User: What surface of BamE, an outer membrane protein assembly factor from Flavobacteriaceae, does this nanobody cover?

Target: MKNFAFVLLLTLLFSCDFAPGSYPYATKYEISLSETELAERIADFKTNNPEYLPPQALGFEDGRRTEADHWYHLYFKNPKENQVMKTWIRKKSETKTTFAFIGTKDYSNTTTKWKLINKDYEHSENEEVLKEFEEIILSRLDIQQHMKGR

Starting nanobody: QVQLQESGGGLVQAGGSLRLSCAASGRTSWILAMGWFRQAPGKEREFVAAITRSRGITKYVDSVKGRFTISRDNSKNTVYLEMNSLKPEDTAVYYCGALPLGQFGYDLPEKYQYWGQGTQVTVSS

Structure prediction before any mutation:
Amino acid sequence: MKNFAFVLLLTLLFSCDFAPGSYPYATKYEISLSETELAERIADFKTNNPEYLPPQALGFEDGRRTEADHWYHLYFKNPKENQVMKTWIRKKSETKTTFAFIGTKDYSNTTTKWKLINKDYEHSENEEVLKEFEEIILSRLDIQQHMKGR
Amino acid sequence: QVQLQESGGGLVQAGGSLRLSCAASGRTSWILAMGWFRQAPGKEREFVAAITRSRGITKYVDSVKGRFTISRDNSKNTVYLEMNSLKPEDTAVYYCGALPLGQFGYDLPEKYQYWGQGTQVTVSS
């Protein structure tokens, strides 16, 4: 009976780690802008910077997964590498939005898995990936005066 | 689940003016931008003008700059197209479109998820 309870507990823990709407490892940034205004700045950025768009053939689509989903999922290509950065935004209040960096995927190989920020990177590499995201994405969205630290 | 309803089309002489309206209903919080497109017989739907919901950023096709003005009233979830100095080549069915949150490309009709039924604008010489 202990072995069955232990196996059941392990499967429940793994299931909880992958539940929709849970991102325990994401690096989150609080932005003092409404959700719509932040989304407009991102849309303007993407319109003017096509090198930051993932190849269409890969099928990464921005938006909500369902109408009940609180997350607006947003994908950016790292213009320096064959890498997609996975993010979302979520309304916190009428004047504040959370912008989260979830992970990266090297799309040079179809078997490559998502690497989660703060989980799947070695410590020093994780800090470099975070700095790169801040430099190539956040700094270019014209939101510096609206940012608080992570 | 956004519905769009255009109005204000009609027949006008060259040099005249019309004002189009497009009222949005349903899940309007899902809208990032609204735009006007037009389609003449035998031609593809072309971009005319767009305005973003929050910042009010506008974009126009070059052929209408200085003659057309897009504006919005967020309290009514409505956008307007003021068309002045109308020319016969402005004759088309005008469609209102809504660009959802998370999309981009205000001038790209393929990015717009919701469309109205269209309103005819005819400019006589």

Advisor: The modelled site spans a helix from Thr36 to Thr47, loop residues including Leu53, Asp62, Arg64 and Glu67, and Tyr72 on a strand. Numbering is sequential along each chain, without an antibody scheme. Every structure and binding outcome here is computed rather than measured.

User: What do L32Q in CDR1 and G102N in CDR3 do together?

Advisor: The starting nanobody has no reliable pose, so Leu32 and Gly102 have no assignable contacts. The variant is inferior by the score. Its placement is also uncertain, and neither substitution can be singled out.

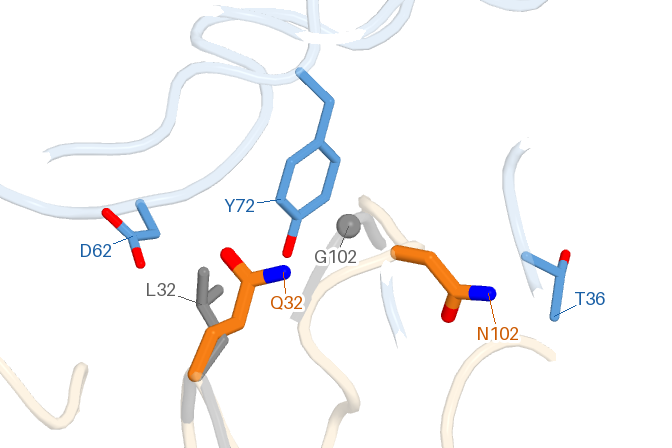
L32Q and G102N with target Thr36, Asp62 and Tyr72, the old binder overlaid on the new pose, with old side chains gray, new ones orange and target residues blue. Dashes in these pictures mark polar contacts in a single prediction; only those that persist from model to model count as bonds in the text.

User: How about Q103P in CDR3?

Advisor: What Gln103 touches is unknown at this stage. Predicted affinity decreases. Proline restricts the backbone, but with the pose unresolved, contacts cannot explain the result.

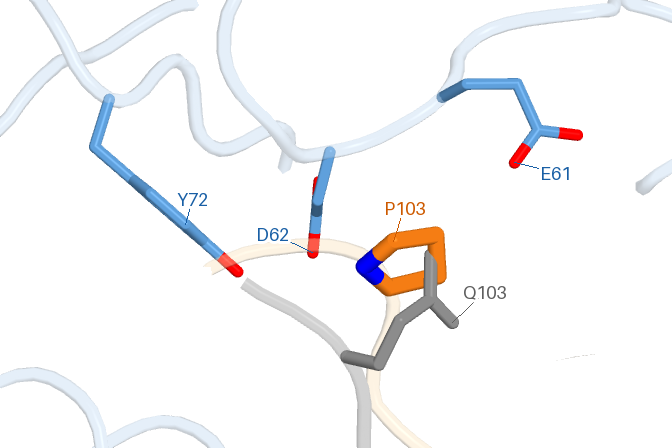
Q103P with target Glu61, Asp62 and Tyr72.

User: And R27F in CDR1?

Advisor: Arg27 has no established partner in the starting model. This variant is inferior by the score and remains poorly placed. Giving up a positive charge may be unhelpful against such an acidic site.

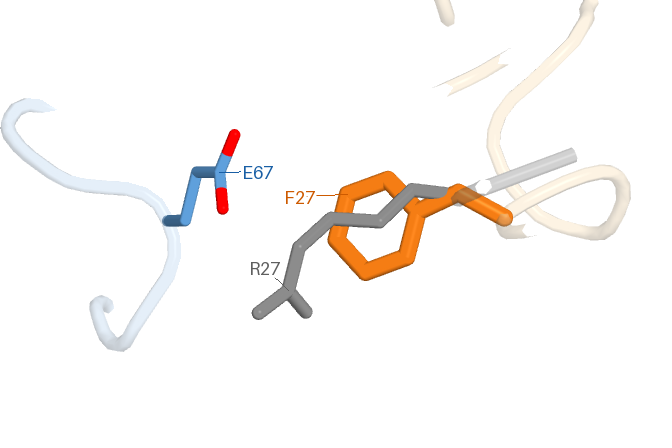
R27F with target Glu67.

User: What if Leu32 changes alone, as L32H?

Advisor: The leucine's contacts are undefined, and with histidine predicted affinity decreases. No dependable pose emerges to show why.

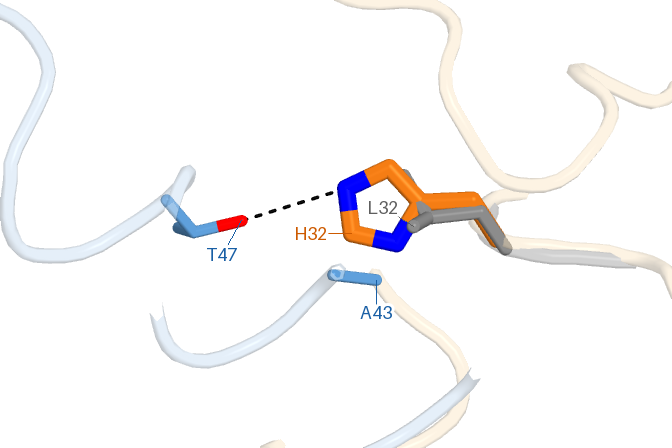
L32H with target Ala43 and Thr47, the old binder overlaid on the new pose.

User: What about G105T with Y106F?

Advisor: Neither CDR3 residue has known contacts. By the score, the pair is inferior. It adds a branched side chain and removes the tyrosine hydroxyl, but the uncertain pose implicates neither in particular.

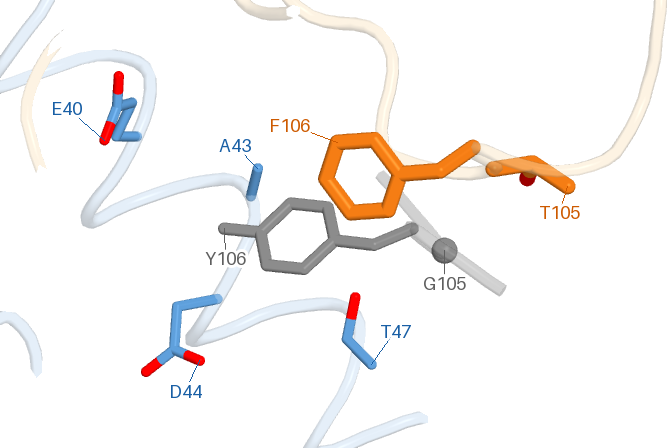
G105T and Y106F with target Glu40, Ala43, Asp44 and Thr47.

User: How does R55W in CDR2 fare?

Advisor: Arg55 cannot be placed against the target either. Predicted affinity decreases, and the pose stays unsettled. Again, lost positive charge is a possible cause.

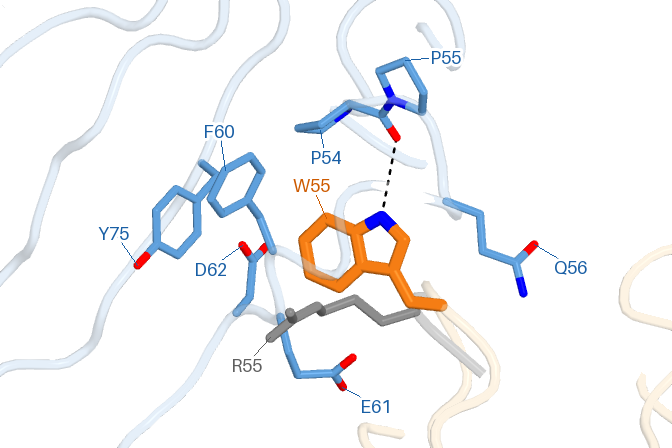
R55W with target Gln56, Phe60, Asp62 and Tyr75, the old binder overlaid on the new pose.

User: And its neighbor, with S54A?

Advisor: Ser54 likewise has no defined partner. The variant is superior by the score and becomes the working design. A credible pose appears, with Ala54 resting against target Thr36, Glu37 and Glu40 and its backbone hydrogen-bonding to Glu40. A small methyl group may fit this helix face better than a hydroxyl that needs a partner.

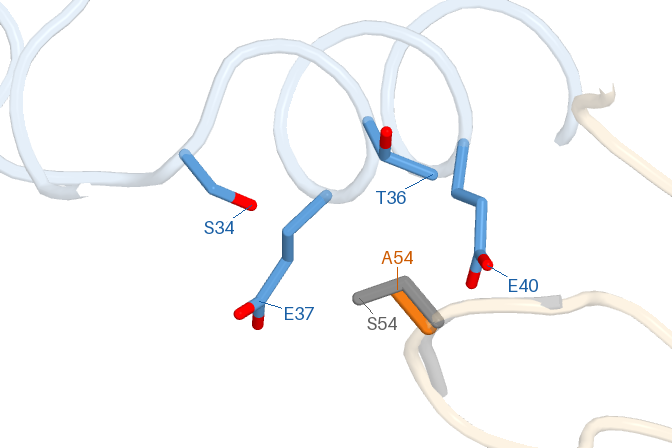
S54A with target Thr36, Glu37 and Glu40.

User: What does G102D do on that background?

Advisor: Gly102 only grazes target Ala39, Asp62, Tyr72 and Leu74. Predicted affinity decreases sharply, and the pose becomes unreliable. Aspartate may crowd this spot and repel Asp62. Crowding would also fit the earlier asparagine, though that came with another substitution.

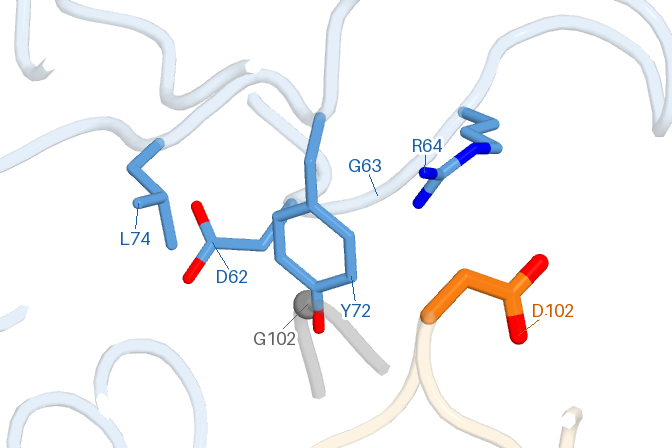
G102D with target Asp62, Arg64, Tyr72 and Leu74.

User: What about P100L in CDR3?

Advisor: Pro100 makes no consistent contact with the target. Predicted affinity increases, so the working design now carries S54A and P100L. Leu100 has no lasting contact either, which leaves the gain unexplained, although removing proline might let the loop settle differently.

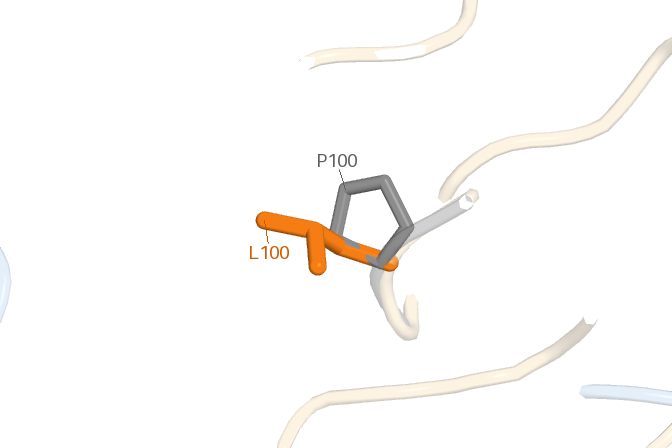
P100L, with no target residue close enough to be drawn.

User: And L101S, next to it?

Advisor: Leu101 lies against target Glu35, Thr36, Ala39 and Tyr72. The variant is far inferior by the score and loses its defined pose. In this arrangement of the loop, serine is probably too small and polar to replace the leucine's packing.

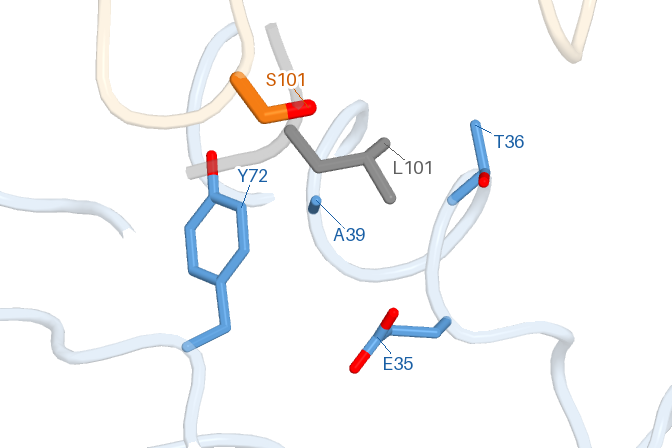
L101S with target Glu35, Thr36, Ala39 and Tyr72.

User: What happens with F104L in CDR3?

Advisor: Phe104 sits against target Ala43, Lys46 and Leu53. Predicted affinity is essentially unchanged, and the working design keeps phenylalanine. Leucine reaches the same residues, suggesting that hydrophobic bulk matters here more than an aromatic ring.

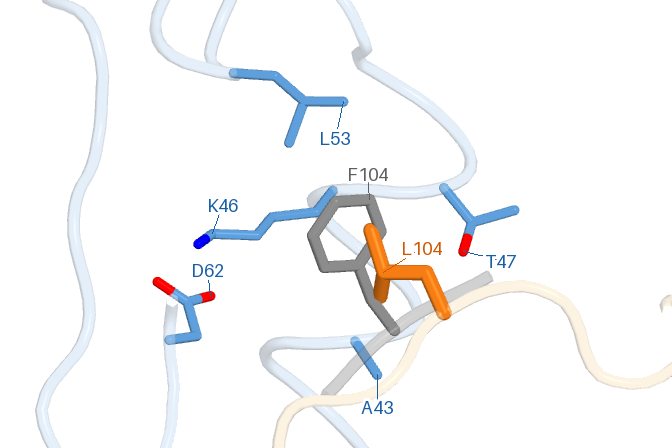
F104L with target Ala43, Lys46 and Leu53.

User: How about W30S in CDR1 with R53W in CDR2?

Advisor: Trp30 leans on target Arg64 and Glu67, while the backbone of Arg53 hydrogen-bonds to target Glu40. Together the substitutions are far inferior by the score. Ser30 holds no steady contact, Trp53 keeps the backbone bond, and the nanobody's Arg55 stops packing against Glu40. Losing the broad tryptophan surface or disturbing CDR2 could each contribute, and this variant cannot separate them.

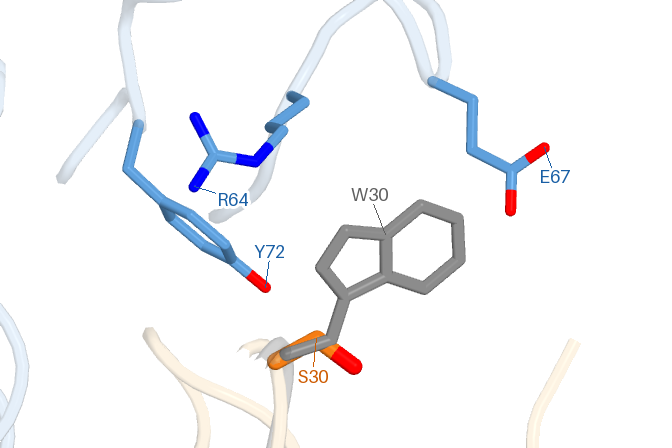
W30S with target Arg64, Glu67 and Tyr72.

User: What does T52S in CDR2 do?

Advisor: Thr52 both hydrogen-bonds to and packs against target Glu40. Predicted affinity decreases. Serine preserves both interactions, so the contacts offer no explanation; perhaps the threonine methyl helps hold the hydroxyl in place.

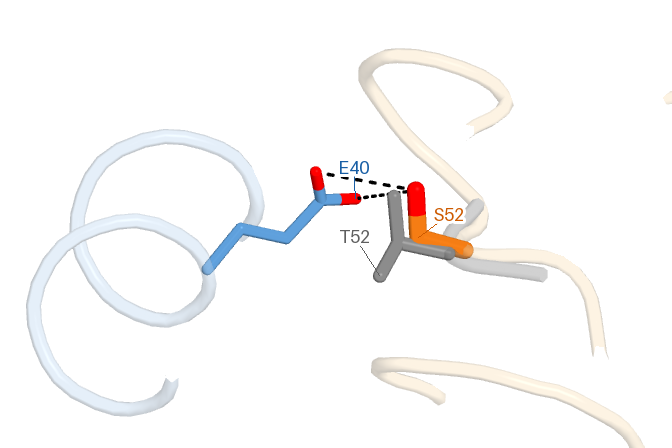
T52S with target Glu40.

User: What about L101V?

Advisor: This again replaces the leucine touching target Glu35, Thr36, Ala39 and Tyr72. A large decrease in predicted affinity follows, and the pose is no longer trustworthy. Hydrophobicity alone seems insufficient, as shorter, beta-branched valine may not reach the same surface in this loop arrangement.

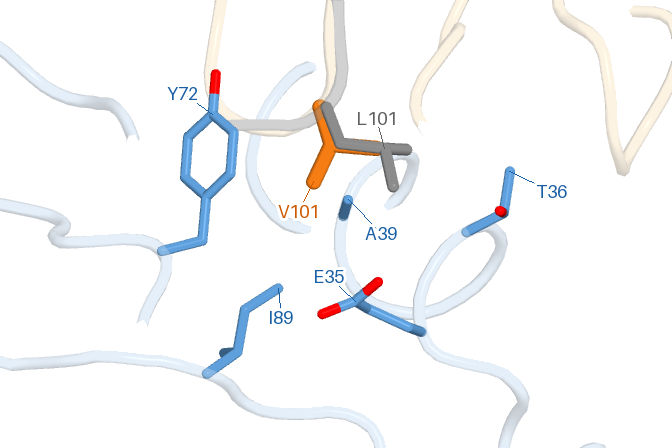
L101V with target Glu35, Thr36, Ala39 and Tyr72.

User: And L101S combined with Q103P?

Advisor: Leu101 has those same contacts, and Gln103 hydrogen-bonds to the backbone of target Asp62. The combination is superior by the score and becomes the working design. Ser101 now touches Asp62, while Pro103 nestles against target Lys46, Thr47 and Leu53. The nanobody's Phe104 leaves Lys46 and Leu53, packs against Glu40 and makes a backbone hydrogen bond to Thr47. The backbone of Leu100 bonds to target Tyr72, and the nanobody's Leu32 loses contact with Glu40.

CDR3 appears to sit in a new way that no longer needs leucine at 101. Each substitution was inferior by the score alone, though Q103P was on the starting background, so the gain cannot be assigned to either.

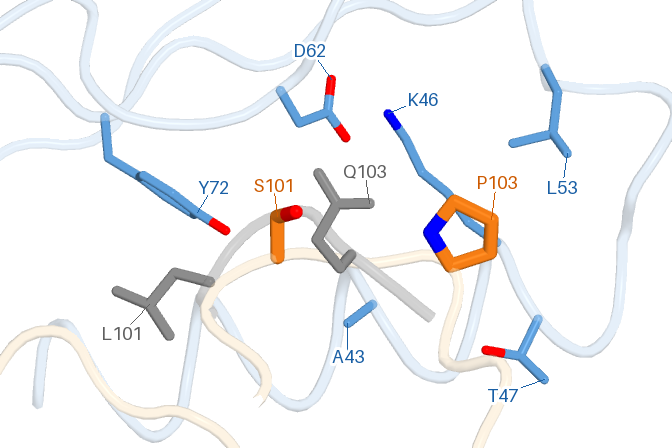
L101S and Q103P with target Lys46, Thr47, Leu53, Asp62 and Tyr72, the old binder overlaid on the new pose.

User: Which design is best overall?

Advisor: The one carrying S54A, P100L, L101S and Q103P. It is far superior to the start by the score, with a moderately confident predicted interface.

Final nanobody: QVQLQESGGGLVQAGGSLRLSCAASGRTSWILAMGWFRQAPGKEREFVAAITRARGITKYVDSVKGRFTISRDNSKNTVYLEMNSLKPEDTAVYYCGALLSGPFGYDLPEKYQYWGQGTQVTVSS

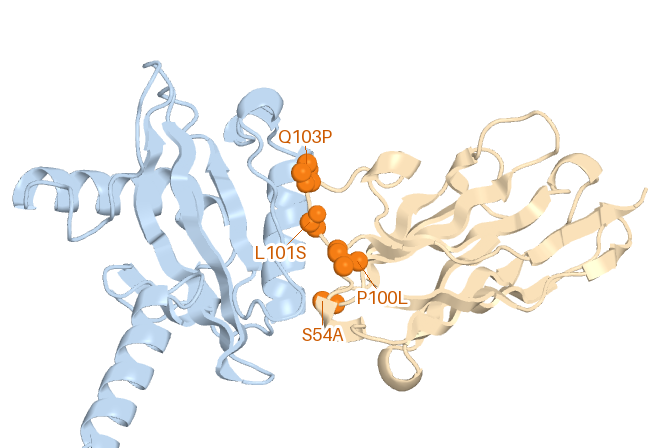
The whole final complex, with the target pale blue, the binder pale orange and side chains that differ from the start as orange spheres.

User: What does this target want from a binder?

Advisor: The predictions favor a CDR2 that cradles target Glu40, with the Thr52 hydroxyl and the backbone of residues 53 to 55 supplying hydrogen bonds. They favor small, nonpolar alanine at 54 and arginine at 55, which forms salt bridges with target Glu40 and Asp44 despite lying near the like-charged Arg41. In CDR1, Arg27 pairs with target Glu67, Trp30 covers Arg64 and Glu67, and Leu32 meets Ala39.

In CDR3, they favor leucine over proline at 100, glycine at 102 and a hydrophobic side chain at 104. Positions 101 and 103 are best chosen together, with serine and proline ahead of leucine and glutamine. They disfavor aspartate at 102, serine at 52, aromatic replacements for Arg27 or Arg55, and shortening Leu101 on its own.